Reshaping an antibody against the flagellar protein FliT

The surface this antibody covers on FliT, a flagellar protein from Clostridia, is mostly helical, with leucines, isoleucines and alanines lying among arginines and acidic residues, and a short loop alongside. The binder is an Fv, the paired variable domains of a heavy and a light chain.

The target sequence: MANRPALFREMLETTRKILAIVQGIPSPEPGNTEEYEAGLRALADLLASREKVAKALDGLGPAVAPREREEIRSLLGQIRKLDVQIADALEAHQKDLAGLLRQVREGKKALTYLRVPGPGTGVVFDYKK

The starting design: VH: EVQLEESGPELVRPGTSVKISCKASGYTSNEVIDGWVKQRPGHGFEWIGDIVPEYDLGTNNEKFRGKAILTADTSSSTAYMQLSSLTSEDSAVYFCARRRFGEYYFDYWGQGTSVTVSS VL: DIVLTQAAFSNPVTLGASASISCRSSKSVVGLFQFNNLYWYLQKPGQSPQLLIYQISNRYSGAPDRFSGSGSGTDFTLRISRVEAEDVGVYYCAQNRVYRVTFGGGTKLEIK

A model of the two together, with the target as the first chain:
């Protein structure tokens, strides 16, 4: 039986894994398509896991014990800090993708497709090996 | 249905403080985020900050650091924003707005509170 | 911070015609995953803002089906088919990049 602090602890751990994946995904290049796509798949799976935790939290009643409140405040604070780091790391990847698209536009490299990690989650690029 | 009712208009002197309230009804979840937005003619909307009332955890726009303090009283389902050291630049309509945790858009808005700072 | 740019006024339109309102962002707001989402609000005269479109193109519950959103990268458009008198107001695009909300300057819809 899930409880509120346990769900937030799971969300924190999942968020740490998300950051690690985003930081570990290589810059997109024609020669690393499989590695890049594998990274995006792992990220999509973790985001789906995080959403399941959020839905489970919605299923709990409004009652929060005072002791639980302090723990959850700390966990939520940590999650929010990680989310900022994740957003910054994703922005760096978006800049690398923009650079790759500029090279394709100038005729320097062939662009292949990127697998979309999930519905409504991002921009699809064709990335050709 | 969620409804947000803000406190009434304020006419205040420069250098003073004002506290605006936003009372919510119709919520059934603890995981909500109260946001505050400033609207001035010719300046559009400026986001002031958010607070997660149940956990007293928030994020403020740096432009409003030292100007706006966000608090909440979950027992009365009321969010508050205190503006300090008022100047004519603080004359505006202030909206409270609410979003669910995990959502990034405000789907419920208060009616707005007019603050007029005049000498 | 992400700057959202809108023209202050739309081209005037006749009732029943289509209108388009543009929003340009200083950085990409097309979210990879759940970040950098773009929204459209309408503020009718004397009223609070109301949400029309979320996540670029999804109509919020209760928004008329003549409203649609599109765009990618840094360029976004709100389209209003068959403009009605009740559509008069100021249209704002907005984004929320991880607890940092910014709004466009608003575009006033004018009817001839």
């Amino acid at each position: 039986m899930a409880n509120r602090p346990a769900l937030f602890r799971e969300m924190l751990e999942t968020t740490r894994k998300i950051l690690a994946i985003v930081q570990g995904i290589p810059s997109p290049e024609p020669g690393n398509t499989e590695e890049y796509e594998a990274g995006l798949r792992a990220l999509a799976d973790l985001l789906a896991s995080r959403e399941k935790v959020a839905k489970a939290l919605d299923g709990l009643g409004p009652a929060v014990a005072p002791r639980e409140r302090e723990e959850i405040r700390s966990l939520l604070g940590q999650i929010r800090k990680l989310d900022v780091q994740i957003a910054d790391a994703l922005e760096a990847h978006q800049k690398d993708l923009a650079g790759l698209l500029r090279q394709v536009r100038e005729g320097k490299k062939a662009l292949t497709y990127l697998r979309v990690p999930g519905p409504g989650t991002g921009v699809v690029f064709d990335y050709k090996k | 249905e969620v409804q947000l009712e803000e406190s009434g208009p304020e006419l205040v002197r420069p250098g003073t403080s004002v506290k605006i309230s936003c009372k919510a009804s119709g919520y059934t979840s603890n995981e909500v985020i109260d946001g505050w937005v400033k609207q001035r003619p010719g300046h559009g909307f400026e986001w002031i900050g958010d607070i997660v009332p149940e956990y007293d955890l928030g994020t403020n726009n740096e432009k409003f650091r030292g100007k706006a303090i966000l608090t909440a009283d979950t027992s009365s389902s009321t969010a508050y924003m205190q503006l300090s050291s008022l100047t004519s630049e603080d004359s505006a309509v202030y909206f409270c707005a609410r979003r669910r945790f995990g959502e990034y858009y405000f789907d419920y808005w208060g009616q707005g509170t007019s603050v007029t700072v005049s000498s | 911070d992400i700057v959202l740019t809108q023209a202050a006024f739309s081209n005037p339109v006749t009732l029943g015609a289509s209108a388009s309102i543009s929003c340009r962002s200083s950085k990409s707001v097309v979210g990879l995953f759940q970040f950098n989402n773009l929204y459209w609000y309408l503020q009718k005269p004397g009223q609070s803002p109301q949400l029309l479109i979320y996540q670029i193109s999804n109509r919020y519950s209760g928004a008329p089906d003549r409203f649609s959103g599109s765009g990618s990268g840094t360029d976004f458009t709100l389209r209003i088919s068959r403009v009605e008198a009740e559509d008069v107001g100021v249209y704002y695009c907005a984004q929320n990049r991880v607890y940092r909300v910014t709004f466009g300057g608003g575009t006033k819809l004018e009817i001839k």

Numbering is sequential along each chain, and antibody residues are marked heavy or light to set them apart from the target's. Every structure and outcome here comes from computation, with nothing measured at the bench.

1. What does light L32Q do in CDR-L1? The predicted effect is neutral, so the starting design remains the running best. Light Leu32 rests against target Leu90, whereas the polar glutamine only grazes Leu47 and Leu90 in a shifted pose. That hydrophobic contact appears dispensable here.

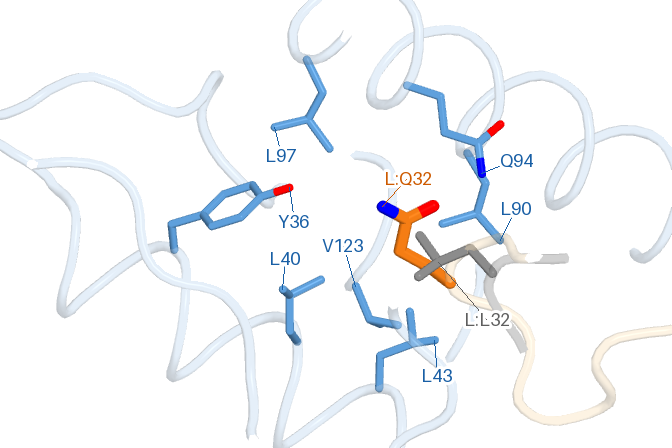
Light L32Q, with the old side chain in gray, the new one in orange, and target residues including Leu43, Leu90 and Gln94 in blue. Dashes in these pictures mark polar contacts in a single prediction; the text follows the consensus of the predictions, so the two can differ.

2. How does light F33L fare, one position along? Predicted binding is about the same, and the change is not kept. Light Phe33 contacts target Leu43, Leu47 and Leu90 and shares a backbone hydrogen bond with Thr121. The leucine lacks that bond but settles against Leu40, Leu43 and Leu90, suggesting that either hydrophobic side chain can serve.

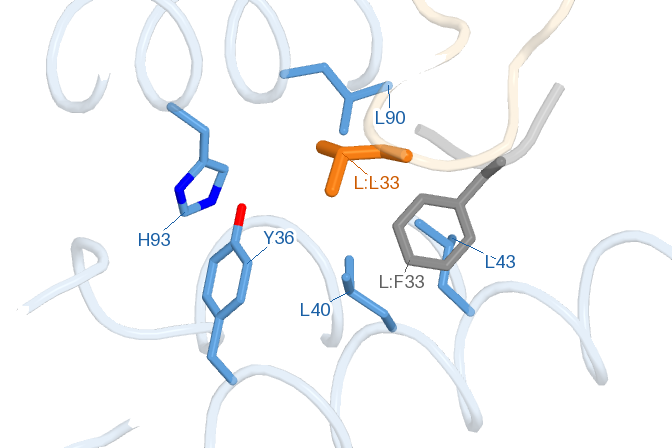
Light F33L near target Leu40, Leu43 and Leu90, with the old binder laid onto the new pose.

3. What happens when heavy R100H in CDR-H3 joins light Y99E in CDR-L3? The result is a large predicted loss. In the running best, heavy Arg100 forms a salt bridge with target Asp58, while light Tyr99 lies against Arg80 and hydrogen-bonds to Asp83. The new design has no reliable pose. A mostly neutral histidine could forfeit the bridge and glutamate could repel Asp83, but their effects cannot be separated.

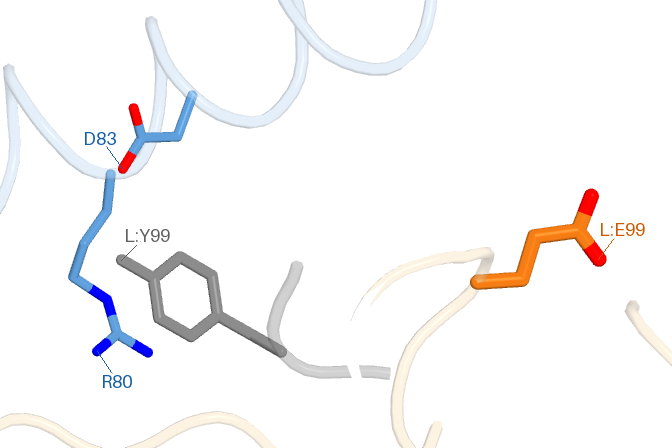
Light Y99E beside target Arg80 and Asp83, overlaid on the earlier pose.

4. What comes of heavy D56W in CDR-H2? It is predicted to weaken binding sharply. Heavy Asp56 only brushes target Arg73, and the tryptophan design cannot be placed with confidence, so contacts do not explain the loss. Added bulk or the removal of negative charge may contribute.

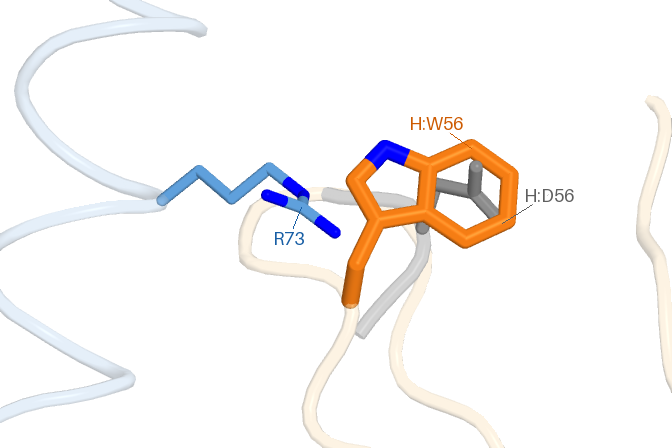
Heavy D56W beside target Arg73, overlaid on the earlier pose.

5. How does light R97Y in CDR-L3 compare? It brings a predicted gain and becomes the running best. Like the arginine, the tyrosine touches target Ala87 and hydrogen-bonds to its backbone, but the salt bridges to Asp88 and Glu91 disappear. As the pose adjusts, heavy Tyr55 meets target Leu76 and light Tyr99 presses against Asp83. Better packing elsewhere may outweigh the lost charge pairs.

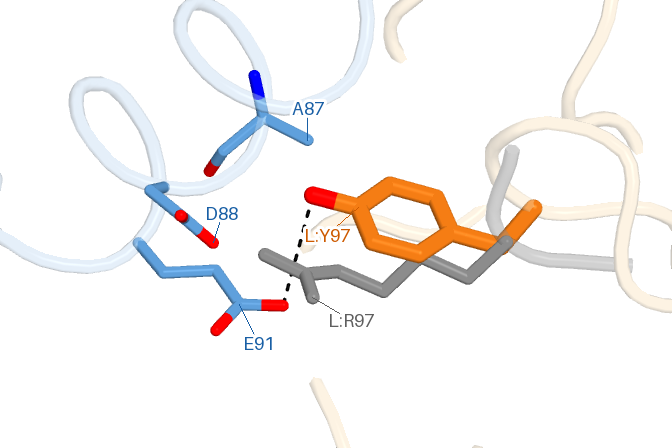
Light R97Y with target Ala87, Asp88 and Glu91.

6. What follows from heavy T59R in CDR-H2 with light I56L in CDR-L2? The predicted effect is strongly negative. Heavy Thr59 hydrogen-bonds to target Arg80 in the running best, and light Ile56 has no consistent target contact. Repulsion between two arginines is plausible, although two changes and no dependable pose leave the cause open.

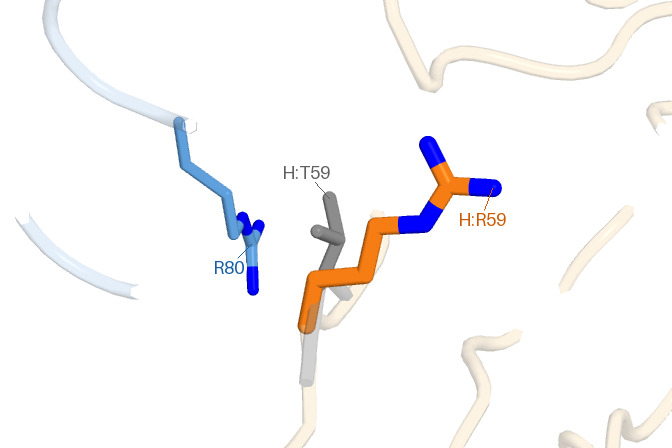
Heavy T59R beside target Arg80, overlaid on the earlier pose.

7. And heavy T59W together with heavy R100H? This design shows a large predicted loss. It replaces the side chains that bond to target Arg80 and Asp58, and no convincing pose emerges. Heavy R100H also features in design 3, which casts suspicion on it without isolating it.

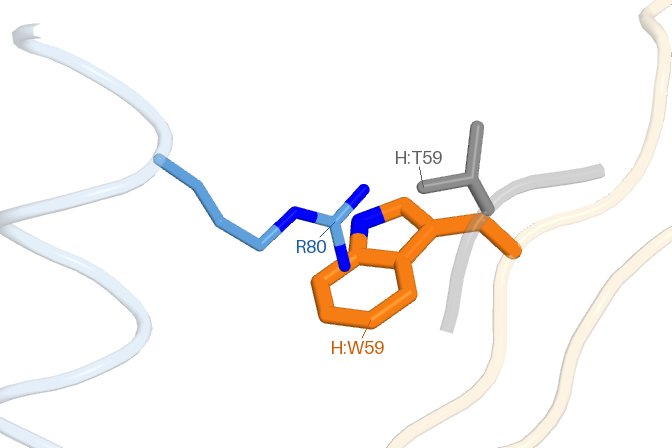
Heavy T59W beside target Arg80, overlaid on the earlier pose.

8. What do heavy E31Q in CDR-H1 and light F35Y in CDR-L1 do? Predicted binding holds level, and neither is kept. Heavy Gln31 gives up the glutamate's salt bridge to target Arg4. Light Tyr35 reaches target Arg102 and Arg105, where the phenylalanine only skims Asp83. The shifted pose adds packing elsewhere but sheds contacts with target Pro62 and Val64, so the trades may cancel.

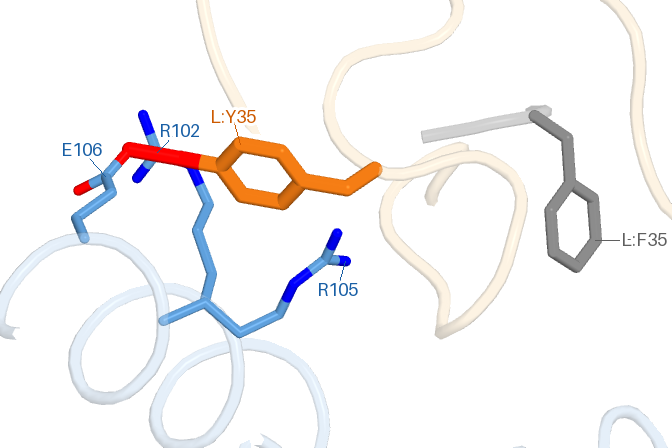
Light F35Y near target Arg102, Arg105 and Glu106, with the old binder laid onto the new pose.

9. What is the effect of light V98A in CDR-L3? The change is predicted to weaken binding. Light Val98 fits against target Asp83, Val84 and Ala87, while alanine scarcely reaches Asp83 and Ala87. The valine's branches probably fill space along this helix, and new CDR-H1 contacts in the shifted pose do not appear to compensate.

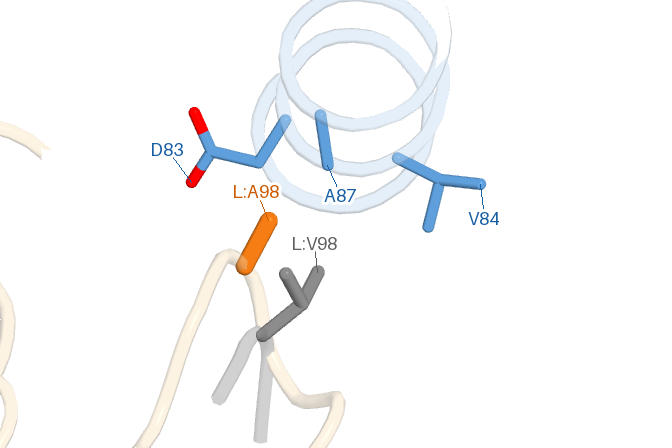
Light V98A with target Asp83, Val84 and Ala87.

10. How does heavy F101V in CDR-H3 turn out? A large predicted loss follows. Heavy Phe101 lies against target Phe8 and Leu76, hydrophobic residues far apart in sequence. The valine design has no trustworthy pose, but a side chain so short seems unlikely to reach both.

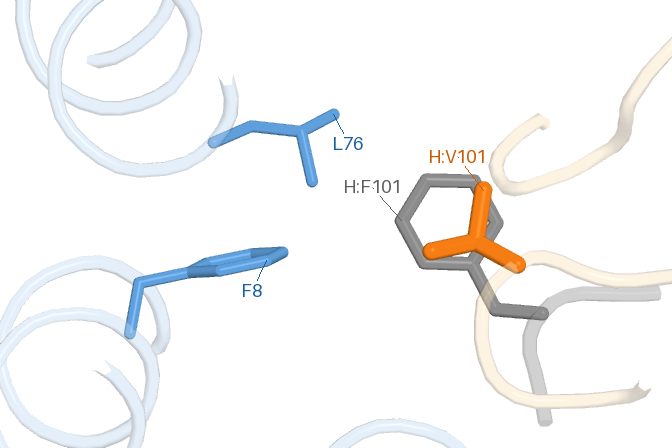
Heavy F101V with target Phe8 and Leu76.

11. What about heavy L57A in CDR-H2 combined with heavy R100Y? Binding is predicted to weaken greatly. The pair removes a leucine that covers target Leu76 and the positive charge facing Asp58. Either could matter, and the resulting pose is too uncertain to show what takes their place.

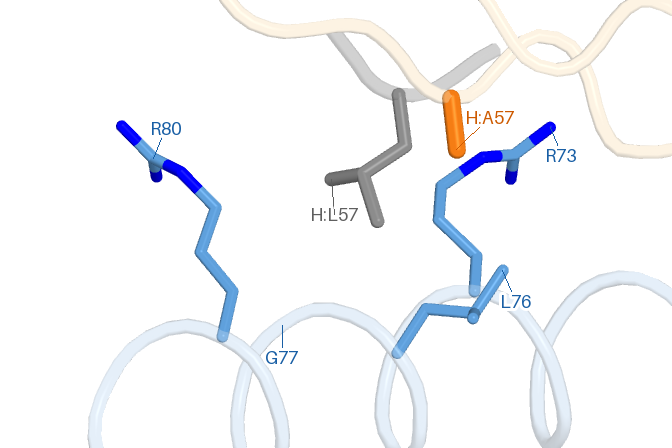
Heavy L57A with target Arg73, Leu76, Gly77 and Arg80.

12. Where does heavy N30V in CDR-H1 lead when paired with heavy T59W? The prediction hardly moves, and the running best stands. Heavy Val30 still touches target Pro62 and heavy Trp59 leans on Arg80, each losing a hydrogen bond to that partner. Tryptophan is tolerated in this setting, which points further toward heavy R100H as the trouble in design 7.

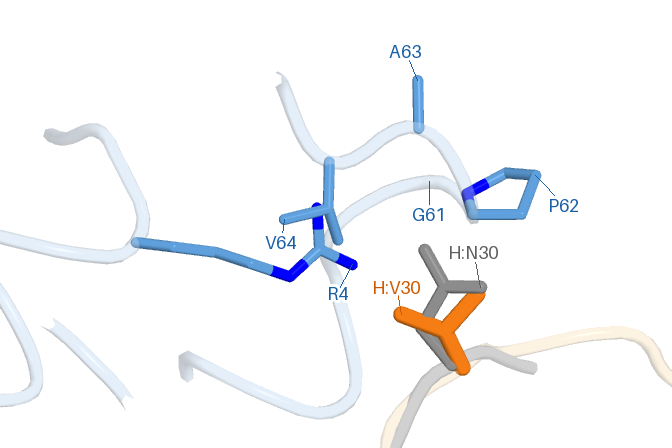
Heavy N30V with target Arg4 and the loop from Gly61 to Val64.

13. What does heavy F101G do in CDR-H3? Its predicted effect is severely negative. Glycine leaves no side chain to meet target Phe8 and Leu76, and the design finds no reliable placement. Extra loop flexibility may play a part, but the similar result with valine suggests that the missing ring matters.

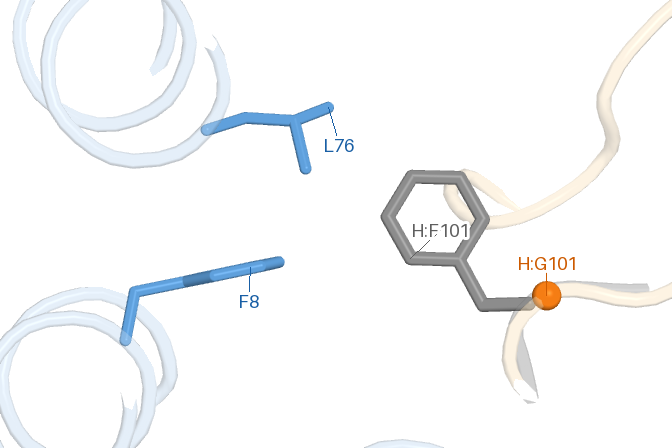
Heavy F101G with target Phe8 and Leu76.

14. How do heavy V32Q in CDR-H1 and heavy G102S in CDR-H3 fare? They are predicted to strengthen binding, and both enter the running best. Heavy Gly102 hardly reaches target Ala54, whereas the serine nestles against Ala54 and Lys55 and hydrogen-bonds to Asp58. In the shifted pose, heavy Phe101 gains target Met11 and heavy Arg100 loses its salt bridge to Asp58. Heavy position 32 has no steady contact before or after, making serine the likelier contributor, though it is never tested alone.

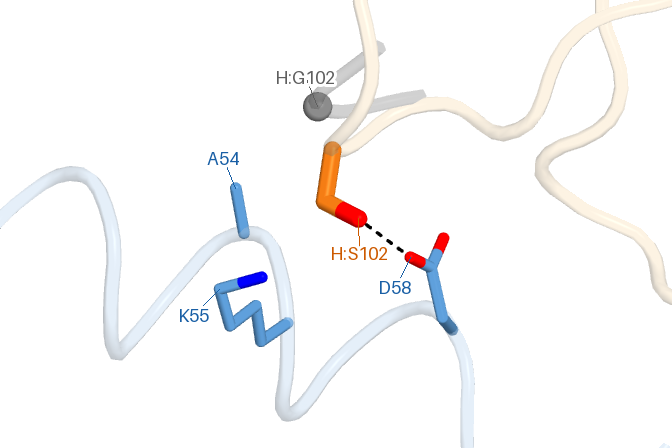
Heavy G102S with target Ala54, Lys55 and Asp58.

15. What happens with heavy L57Y in CDR-H2? Predicted binding is essentially unchanged, so the leucine stays. It contacts target Leu76 and Arg80, while tyrosine covers Arg73, Leu76 and Gly77. The ring seems to move the contact along the helix without improving it.

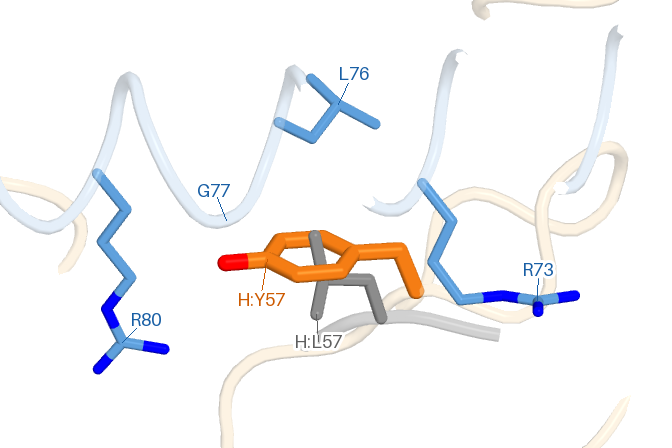
Heavy L57Y with target Arg73, Leu76, Gly77 and Arg80.

16. What results from heavy D56L in CDR-H2 with light N36D in CDR-L1? There is no clear predicted gain or loss, and neither is retained. Heavy Leu56 makes a backbone hydrogen bond to target Arg73, which the aspartate only brushes, and light Asp36 loses the asparagine's faint contacts with Arg102 and Tyr127. A salt bridge also appears between heavy Asp50 and target Arg80, without net benefit. Since an uncharged heavy residue 56 is tolerated here, bulk becomes the likelier explanation for design 4.

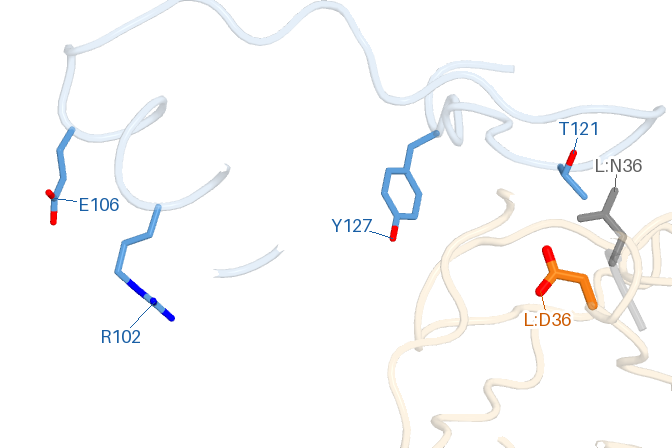
Light N36D with target Arg102, Glu106, Thr121 and Tyr127.

17. How do heavy V52I and heavy L57M play out in CDR-H2? The predicted effect is positive, and both join the running best. Heavy Ile52 grazes target Leu76 and Arg80, where valine grazes only Arg80. Heavy Met57 keeps the leucine's contact with Leu76 and trades Arg80 for Arg73. Heavy Glu31 also gains packing against target Arg4, and heavy Ser102 adds a backbone hydrogen bond to Asp58. Flexible methionine and larger isoleucine may fit the helix better, but neither can be credited alone.

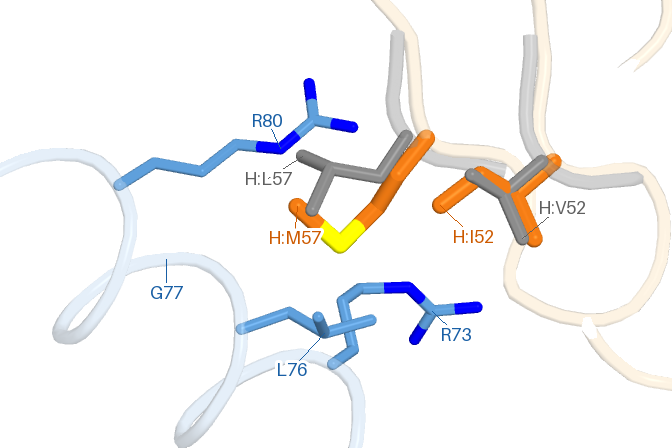
Heavy L57M and V52I with target Arg73, Leu76, Gly77 and Arg80.

Design 17 is the best overall, carrying light R97Y and heavy V32Q, V52I, L57M and G102S. It shows a large predicted gain over the start, with moderate confidence in the modelled interface.

Its sequence: VH: EVQLEESGPELVRPGTSVKISCKASGYTSNEQIDGWVKQRPGHGFEWIGDIIPEYDMGTNNEKFRGKAILTADTSSSTAYMQLSSLTSEDSAVYFCARRRFSEYYFDYWGQGTSVTVSS VL: DIVLTQAAFSNPVTLGASASISCRSSKSVVGLFQFNNLYWYLQKPGQSPQLLIYQISNRYSGAPDRFSGSGSGTDFTLRISRVEAEDVGVYYCAQNYVYRVTFGGGTKLEIK

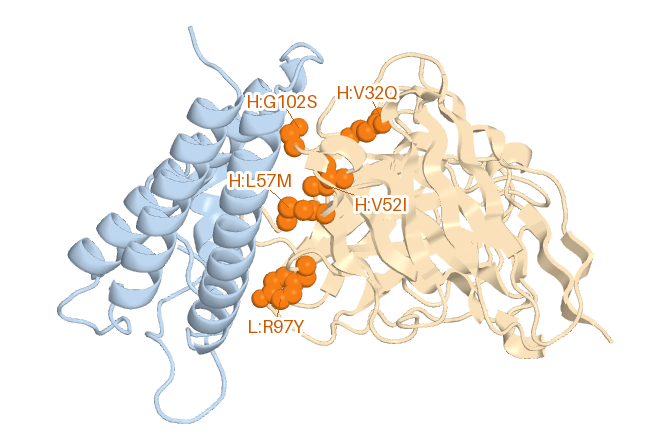
The final complex, with the target in pale blue, the binder in pale orange and the changed side chains as orange spheres.

Against FliT, the predictions favor a large hydrophobic side chain at heavy 101, where phenylalanine meets target Phe8, Met11, Ala54, Leu57 and Leu76. Beside it, they favor keeping heavy Arg100 and, probably, offering target Asp58 a small hydrogen-bond donor at heavy 102. In CDR-H2, heavy Tyr55 and a sizeable hydrophobic residue at heavy 57 cover target Leu76, while heavy Glu54 pairs with Arg69 and heavy Thr59 bonds to Arg80. Light Tyr97, Val98 and Tyr99 supply aromatic and branched packing along the target helix from Arg80 to Ala87, whereas CDR-L1 appears more forgiving.

The predictions disfavor shrinking heavy Phe101 or light Val98, and placing tryptophan at heavy 56. More tentatively, because the evidence comes from paired changes, they argue against replacing heavy Arg100, trimming heavy 57 to alanine, or setting like charges opposite target Arg80 and Asp83.